# A nanobody against a Trichomonas vaginalis bromodomain protein

The surface this nanobody covers is a mostly helical face of a bromo domain-containing protein from Trichomonas vaginalis. Leucine, isoleucine, proline and threonine side chains make up its middle, with an aspartate toward one edge and lysine and arginine toward the other. All structures and binding effects described here are computed, and nothing has been measured.

Target sequence: MNEIEREFIASLFTKLKAKPTFSILEENEVSSNIPLKVEDISNKISNKQYIGFYDFVLDVRYLFMLHKESVEKDTDKLLIISTLLRWFERKIQKAPHSTKDSIDIVLGKQLHRLNEIEQILSVCSYKSSTSSENTEEVTQDYCDKPYFIQNLIERLSDIAQYEDVIKIFAKYNINILQSNKVSIPFEKIPEECRKDLYNYLYKKIL

Starting nanobody: EVQLVESGGGLVQAGGSLRLSCVASGIDVSRSVMAWYRQPPGNERDWVATIAPRLTFYADSVKGRFTVSRDNAKNTLYLQMNSLEPEDTATYYCWDEDSDIWGQGTLVTVSS

Folding the sequences together gives this model.
């Protein structure tokens, strides 16, 4: 992430925290056991711990999701939190153009390393597990939601997790290492592939 | 289309009172997060007060002196300003947070 992007996220998060209604989140942190704190994001910005712009955006979205879940049925607090999130979403749409290049560059470096590993792994047979149906309770709805699977894939941070996802796609003859970005029509992903992806990602990412 | 029209500004002596109005169209004031801001001459806009349906928030400099309220039947936001000081001299703006629309502003001048 370049200096322009670092200045943008620092300025944006400072403006978000300075909004008067943001105090609702700070109060909610005191009264609730919320695993991601506002200070955690501030510290990551100050310590330059965000590798890409999208990593920052995901943390902020996750923060807001946690606060929405922790707020009971208080419609005023929900309105305030949702309004703050919409403000944030509008501002990130106006992020510097280099934000897109930063994300693509990181994926390109990962893709190159994964291609080297795939060549090694093409010698090894991939075998499916004998336990195939242990995830009935939630998988059908999530498997049919491209947005949800996409968000879990975007949270991959370890090359071993990328390797495992590549193996799952390869089991169904889907090569995701064709370029820096791969766009797969959701309808071309077999239901069994989507179930395998969800089960893996749920256990590893959530 | 969201439109906000402020009124009620004018000249007042220190210690006096004014009530500002913001008539809204294109939004339902009763279900909105709205705010008053002010811009002193030659300075940046400062936050004054925010209202949600049942919650209100105030800047420390106006707490106890200013009251934000609304009339849902008139779709109007109010700012009651009491115990006015010369430092309260500014153009006052109504703002809808979700649409990011500002009114044109109304000038308040507090003389000593």
């Amino acid at each position: 992430m370049n200096e322009i992007e670092r200045e943008f996220i620092a300025s944006l998060f400072t403006k978000l925290k300075a909004k008067p209604t943001f105090s609702i989140l700070e109060e909610n942190e005191v009264s609730s056991n919320i695993p991601l704190k506002v200070e955690d994001i501030s510290n990551k910005i100050s310590n330059k711990q965000y590798i890409g712009f999208y990593d920052f955006v995901l943390d902020v979205r996750y923060l807001f999701m946690l606060h929405k879940e922790s707020v009971e049925k208080d419609t005023d607090k929900l309105l305030i939190i949702s309004t703050l999130l919409r403000w944030f979403e509008r501002k990130i749409q106006k992020a510097p153009h280099s934000t897109k290049d930063s994300i693509d560059i990181v994926l390109g470096k990962q893709l190159h390393r994964l291609n080297e590993i795939e060549q090694i792994l093409s010698v090894c047979s991939y075998k499916s597990s004998t336990s195939s149906e242990n995830t009935e309770e939630v998988t059908q709805d999530y498997c049919d939601k491209p947005y949800f699977i996409q968000n879990l894939i975007e949270r991959l941070s370890d090359i071993a997790q990328y390797e495992d996802v590549i193996k799952i796609f390869a089991k169904y003859n889907i090569n995701i290492l064709q370029s820096n970005k791969v766009s797969i029509p959701f309808e071309k992903i077999p239901e069994e592939c989507r179930k395998d992806l969800y089960n893996y990602l749920y256990k590893k990412i959530l | 289309e969201v439109q906000l029209v402020e009124s009620g500004g004018g000249l007042v002596q220190a210690g006096g009172s004014l009530r500002l109005s913001c008539v809204a169209s294109g939004i339902d004031v009763s279900r909105s997060v709205m705010a008053w801001y002010r811009q002193p001459p030659g300075n940046e806009r400062d936050w004054v007060a925010t209202i949600a349906p049942r919650l209100t928030f105030y800047a420390d400099s106006v707490k106890g002196r200013f009251t934000v309220s609304r009339d849902n039947a008139k779709n109007t936001l109010y700012l009651q300003m009491n115990s006015l000081e010369p430092e309260d001299t500014a153009t006052y703006y109504c703002w809808d947070e979700d649409s990011d629309i500002w009114g044109q502003g109304t000038l308040v001048t507090v003389s000593s």

Residues are numbered sequentially along each chain, not by an antibody scheme. In the starting model, the binder's Val33, in CDR1, rests on target Leu79 and Ile80, and its framework Trp47 lies against target Pro20. CDR2 runs from target Asp76, which forms a salt bridge with binder Arg54, across to target Thr21 and Ile24. In CDR3, Glu97 and Asp98 pair with the target's Lys19 and Arg86, respectively. Each mutant is made from the best design so far and compared with it.

## The patch around target Pro20 and Thr21

With valine in place of the binder's Thr50, in CDR2, predicted affinity falls. The threonine only grazes target Pro20 and Thr21, and the model cannot place the mutant on the target with confidence. Valine has nearly the same shape but lacks the hydroxyl, so that group may matter within the nanobody itself, although the contacts do not show how. The starting design remains the best so far.

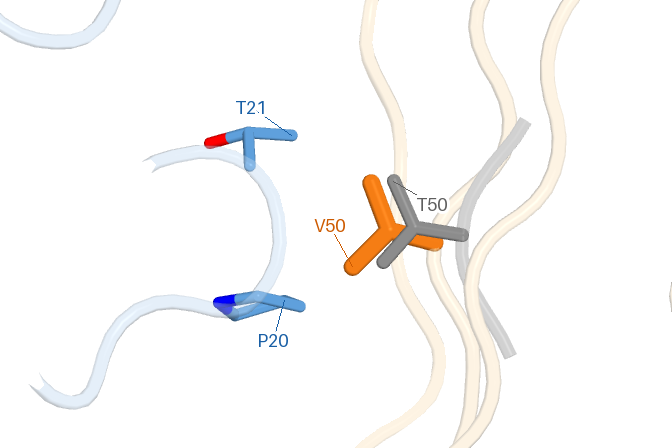
Valine in place of binder Thr50 near target Pro20 and Thr21, with the old side chain in gray, the new one in orange and target residues in blue. Each close-up shows one of several predicted models, with close polar atoms joined by dashes; some don't hold up in repeat predictions, and the text doesn't count them.

The next mutant combines tryptophan in place of Phe57, in CDR2, with methionine in place of Asp100, in CDR3, and the modelled interface improves greatly. Phe57 lies against target Thr21, Ile24 and Ile80. Trp57 keeps Thr21 and Ile24, extends onto Pro20, and forms hydrogen bonds with the Pro20 backbone and with Ser23. An indole offers a broader ring and a hydrogen-bond donor, which plausibly suits a patch that mixes nonpolar surface with exposed oxygens.

Met100, meanwhile, rests along target Arg90, which the aspartate hardly reaches. Elsewhere, binder Val33 slips off target Leu79, and binder Arg54 and Leu55 loosen their contact with Asp76. The gain cannot be divided between the two substitutions, and both are carried forward.

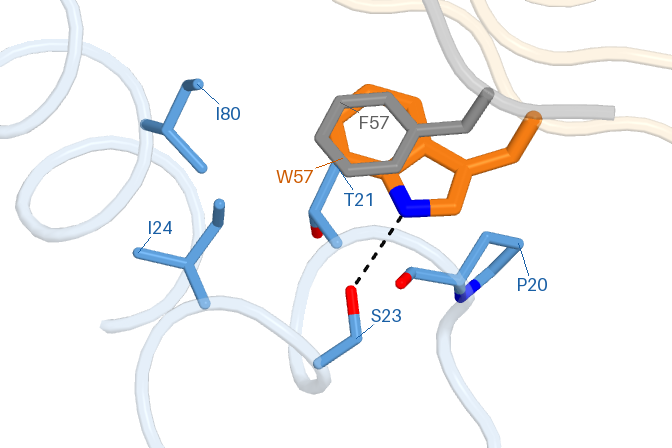
Tryptophan in place of binder Phe57, with target Pro20, Thr21, Ser23, Ile24 and Ile80.

## CDR1 over target Leu79, Ile80 and Thr83

Tyrosine in place of Arg31, together with glycine in place of Ser32, is expected to hurt. Both original binder residues sit at the fringe of the interface, just brushing target Leu79. The tyrosine ring makes no more of that contact, and Gly32 has no consistent contact with the target. Such small changes do little to explain the result, which could come from either substitution. Neither is kept.

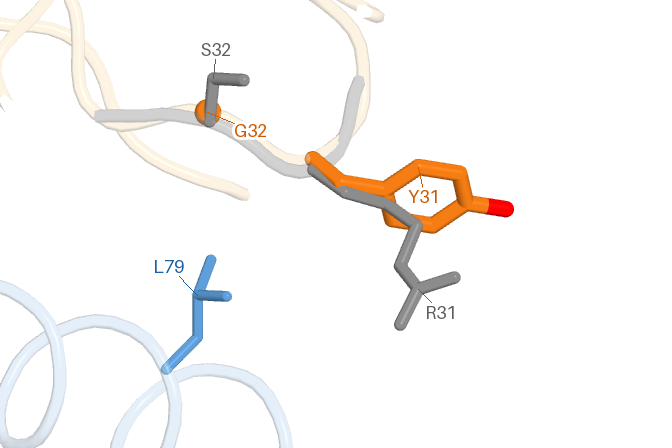
Tyrosine and glycine in place of binder Arg31 and Ser32, beside target Leu79.

A mutant with tyrosine in place of Val33 is far less likely to bind, by the model. In the best design so far, this binder valine sits against target Ile80 and Thr83, in the middle of the covered face. With tyrosine, no reliable binding pose emerges. A likely reading is that a large, rigid ring cannot fit where a compact side chain already meets the helix, and valine stays.

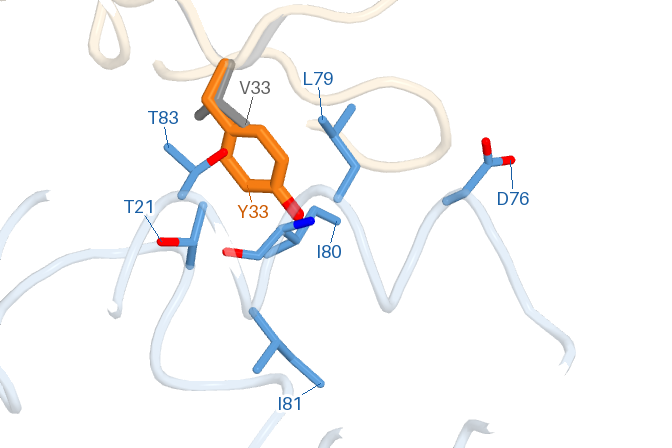
Tyrosine in place of binder Val33, laid onto the earlier design's pose, with target residues including Leu79, Ile80 and Thr83.

Predicted affinity also falls sharply with threonine in place of Val33 and asparagine in place of Ser99, in CDR3. Ser99 has only a glancing contact with target Arg90, and the mutant's position on the target is too uncertain to assign new contacts. Threonine matches valine in size but would bring a hydroxyl near the nonpolar Ile80, which could be costly. The asparagine may equally be responsible, and the pair is dropped.

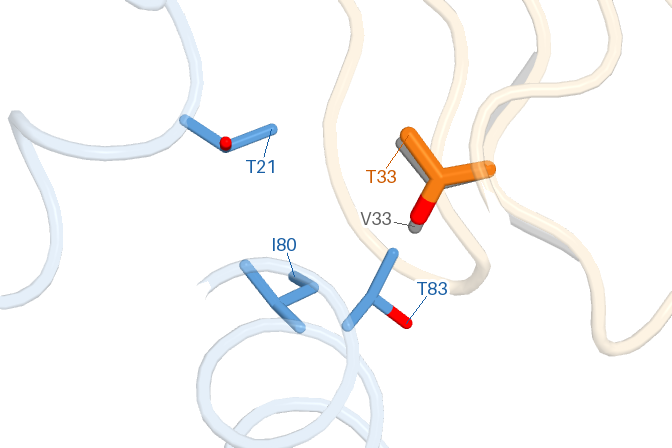
Threonine in place of binder Val33, laid onto the earlier design's pose, with target Thr21, Ile80 and Thr83.

## CDR2 beside target Asp76

Isoleucine in place of the binder's Pro53 is predicted to be harmless, but no real help. The proline lies against target Asp76 and Leu79. Isoleucine keeps both, reaches Thr75 and adds a backbone hydrogen bond to Asp76, while binder Arg54 and Leu55 recover their lost contacts with that aspartate. Binder Val33 trades target Ile80 for Leu79. Added contact at this edge does not amount to a better design, so proline stays in the best design so far.

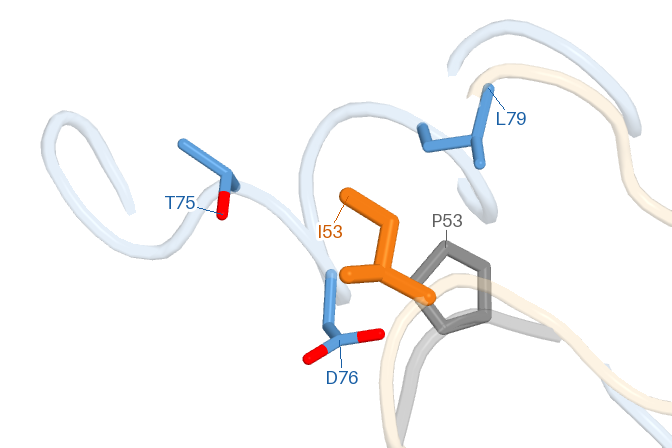
Isoleucine in place of binder Pro53, with target Thr75, Asp76 and Leu79.

## CDR3 at target Lys19

With valine in place of the binder's Glu97, the modelled interface deteriorates badly. The glutamate forms a salt bridge with Lys19, on a target loop, and without it the model finds no dependable pose. Valine is shorter, branched and uncharged, so this mutant alone cannot tell which difference matters. It is not carried forward.

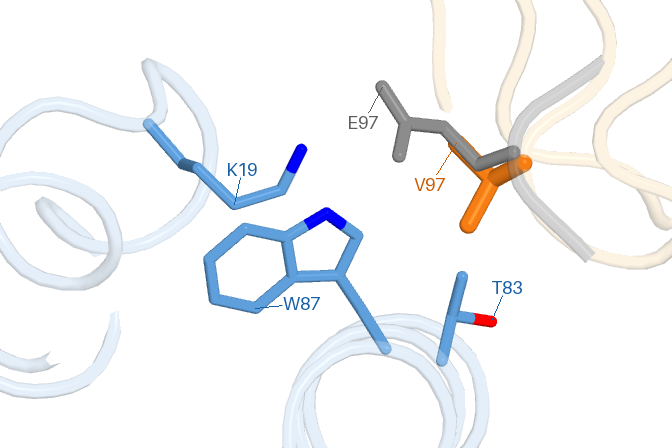
Valine in place of binder Glu97, laid onto the earlier design's pose, with target Lys19, Thr83 and Trp87.

Glutamine in place of Glu97 is likewise predicted to be very harmful. It preserves the length of the side chain and can still make hydrogen bonds, but it cannot form the salt bridge with target Lys19, and again the pose is uncertain. Taken with the valine mutant, this suggests that the negative charge itself anchors the binder here. Glu97 is retained.

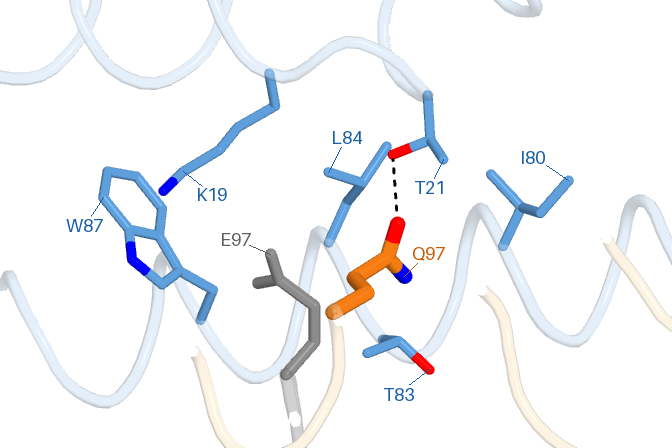
Glutamine in place of binder Glu97, with target residues including Lys19, Thr83 and Trp87.

## The CDR1 rim near target Leu79

Leucine in place of the binder's Arg31, this time with Ser32 intact, lowers predicted affinity. A nonpolar side chain might seem a good partner for target Leu79, but the leucine merely skims it, as the arginine does. Binder Val33 shifts from target Ile80 to Leu79, Trp57 picks up Ile80, and Met100 loses its contact with target Arg90. The substitution gains nothing at its own site and is set aside.

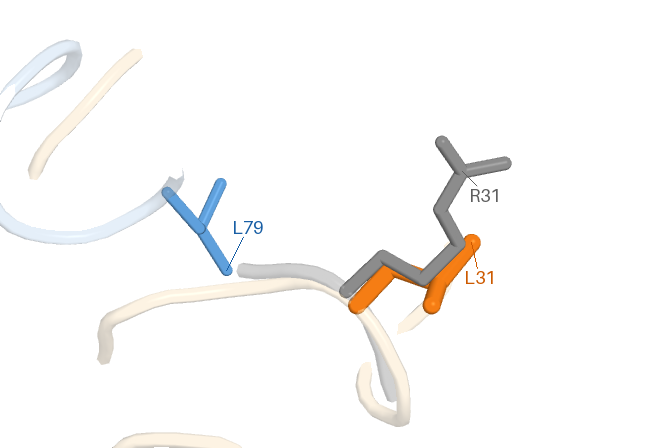
Leucine in place of binder Arg31, beside target Leu79.

Reversing the charge, with glutamate in place of Arg31, also makes the binder less likely to bind, by the model. Contact with target Leu79 remains marginal. Binder Val33 and Trp57 shift as in the leucine mutant, Asp98 settles against target Arg86, and Pro53 leaves target Asp76. Every mutant lacking Arg31 fares worse, yet its direct contacts do not explain why. It may support the loop or contribute longer-range electrostatics, and it stays.

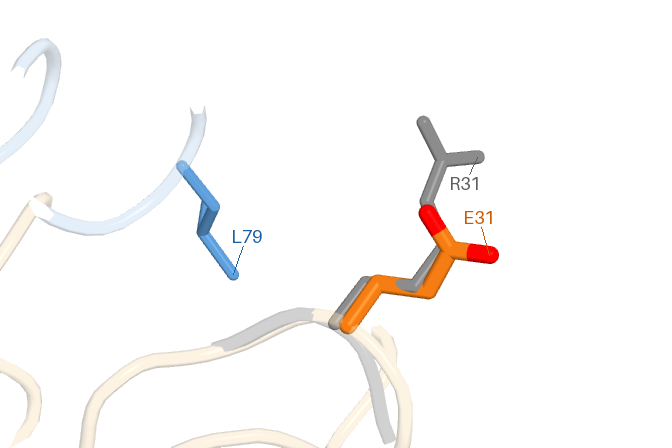
Glutamate in place of binder Arg31, beside target Leu79.

## CDR3 at target Arg90 and Lys91

Predicted affinity rises with glutamate in place of the binder's Met100. Methionine simply lies along target Arg90, whereas glutamate keeps that contact and forms salt bridges with Arg90 and Lys91. Its neighbours engage too: binder Glu97 regains contact with target Thr83 and a backbone hydrogen bond to Arg90, and Asp98 adds a salt bridge with Arg90. Binder Val33 loses target Ile80.

The starting Asp100 has the same charge but scarcely reaches Arg90, so glutamate probably works by combining charge with extra length, although the two acids are never compared directly. This mutant becomes the best design so far.

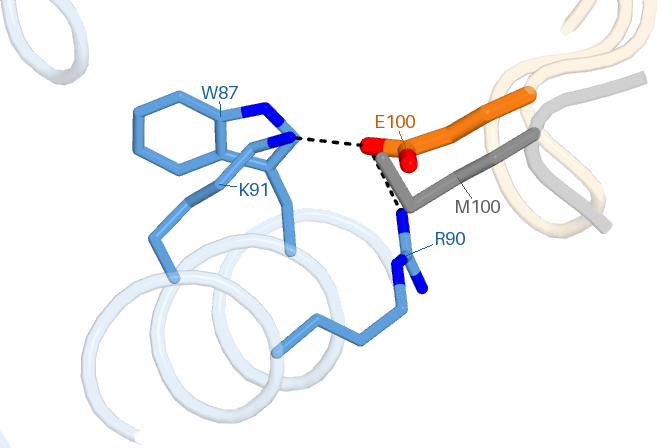
Glutamate in place of binder Met100, with target Trp87, Arg90 and Lys91.

## CDR1 and CDR2 along the helix from target Asp76 to Thr83

Glycine in place of Ala52, in CDR2, leaves predicted affinity about the same. The alanine's methyl group touches target Ile80, and glycine makes no lasting contact. Binder Val33 and Leu55 move onto Ile80 instead, which may make up for the loss. With no clear gain, alanine is kept.

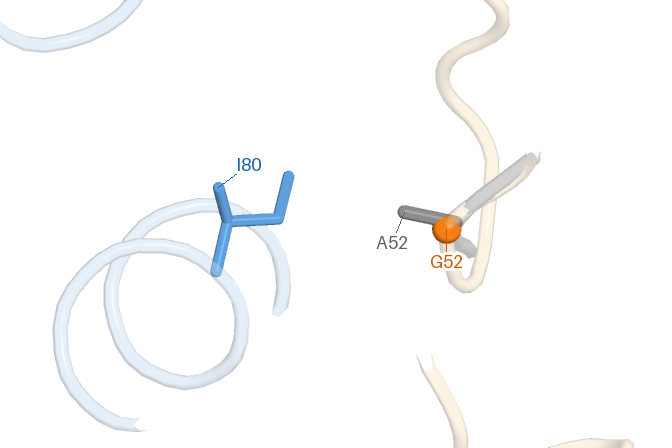
Glycine in place of binder Ala52, beside target Ile80.

Leucine in place of the binder's Val33 is predicted to be harmful. At this stage the valine touches target Thr83, while the longer leucine also reaches Thr21 and Ile80, and binder Arg54 and Leu55 draw closer to target Asp76. However, binder Ala52 loses Ile80, and Trp57 loses both its packing against target Pro20 and its hydrogen bond to that backbone. The extra bulk seems to win local contacts by displacing useful ones nearby, so valine remains.

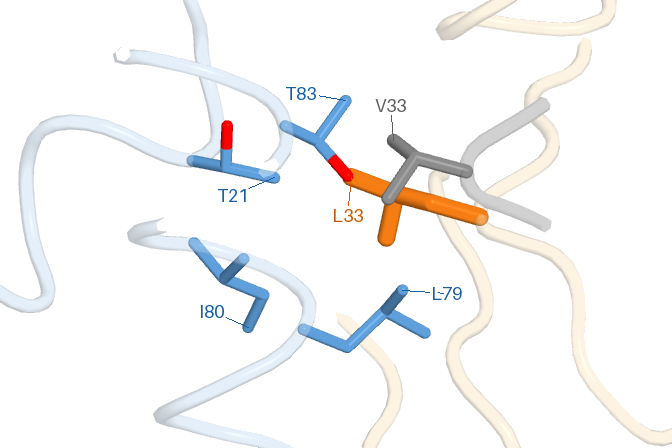
Leucine in place of binder Val33, with target Thr21, Leu79, Ile80 and Thr83.

With glycine in place of the binder's Pro53, the modelled interface improves. Glycine gives up most of the proline's contact with target Asp76 and Leu79, but binder Val33 returns to Leu79 and Arg54 regains its backbone hydrogen bond to Asp76. The isoleucine mutant restores those same contacts without a net gain, so they cannot be the whole explanation. Glycine's backbone freedom or lack of bulk may let the loop settle more comfortably. Gly53 is carried forward.

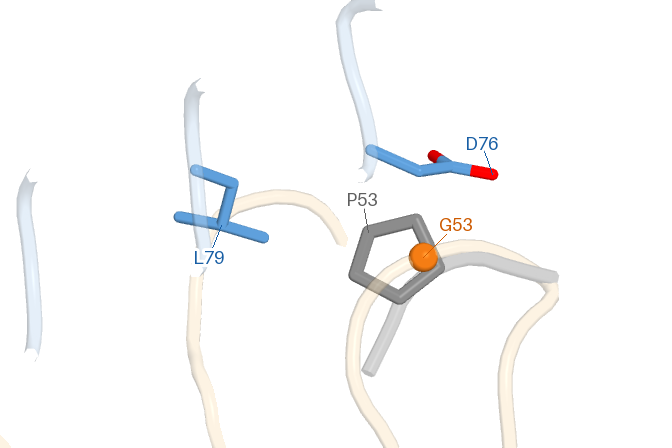
Glycine in place of binder Pro53, with target Asp76 and Leu79.

## Around target Thr83, Arg86 and Arg90

Isoleucine in place of Asp98, in CDR3, is expected to hurt. The aspartate forms salt bridges with target Arg86 and Arg90, plus a backbone hydrogen bond to Arg90. Isoleucine preserves the backbone bond and lies against Thr83 and Arg86, but the charge pairing is gone. Nonpolar contact appears to be a poor exchange beside these arginines, and Asp98 stays.

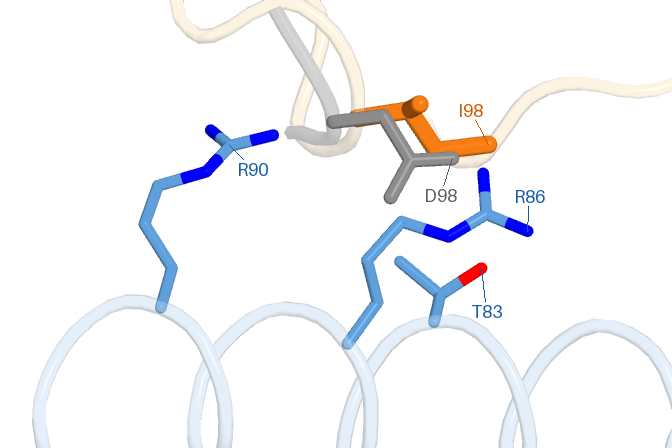
Isoleucine in place of binder Asp98, with target Thr83, Arg86 and Arg90.

A mutant with methionine in place of Val33 and histidine in place of Asp98 shows a large fall in predicted affinity. Met33 keeps target Thr83 and exchanges Leu79 for Thr21 and Ile80, making the same contacts as Leu33. His98 rests against target Arg86, forms a hydrogen bond with it and keeps the backbone bond to Arg90, but makes no salt bridge. Extra bulk at binder position 33 and lost charge at 98 each fare poorly in other mutants, so both may contribute. Neither substitution is kept.

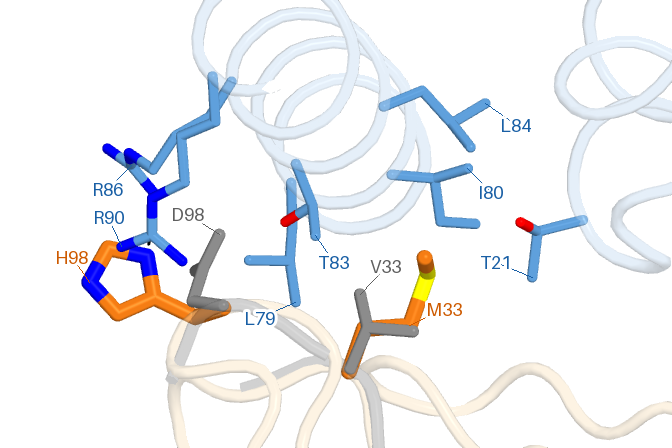
Methionine and histidine in place of binder Val33 and Asp98, with target residues including Ile80, Thr83, Arg86 and Arg90.

## The overall interface

The best design overall has glycine in place of Pro53, tryptophan in place of Phe57 and glutamate in place of Asp100. By the model, it is far more likely to bind than the starting nanobody, and its interface is predicted with confidence.

Final nanobody: EVQLVESGGGLVQAGGSLRLSCVASGIDVSRSVMAWYRQPPGNERDWVATIAGRLTWYADSVKGRFTVSRDNAKNTLYLQMNSLEPEDTATYYCWDEDSEIWGQGTLVTVSS

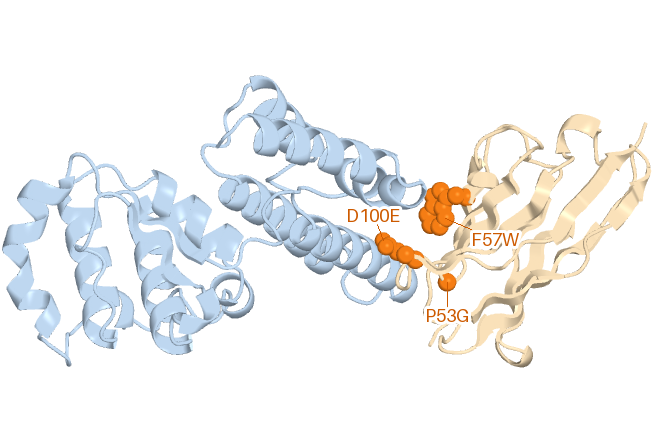
The whole final complex, with the target in pale blue, the binder in pale orange and the side chains that differ from the start as orange spheres.

On this target, the predictions favor an acidic CDR3 facing the basic edge: binder Glu97 at target Lys19, Asp98 at Arg86 and Arg90, and Glu100 at Arg90 and Lys91. In the middle they favor a compact, nonpolar Val33 against target Leu79 and Thr83. Tryptophan at binder position 57 appears well suited to the patch from target Pro20 to Ile24, though it is only introduced alongside another substitution. At the other edge, binder Arg54 pairs with target Asp76, and glycine is the preferred neighbour at position 53.

The predictions argue against removing the charge at binder positions 97 or 98, enlarging Val33, or replacing Arg31 or Thr50, even though the last two make little contact with the target. Extra packing is worth little here when it costs a salt bridge or displaces a well-placed neighbour.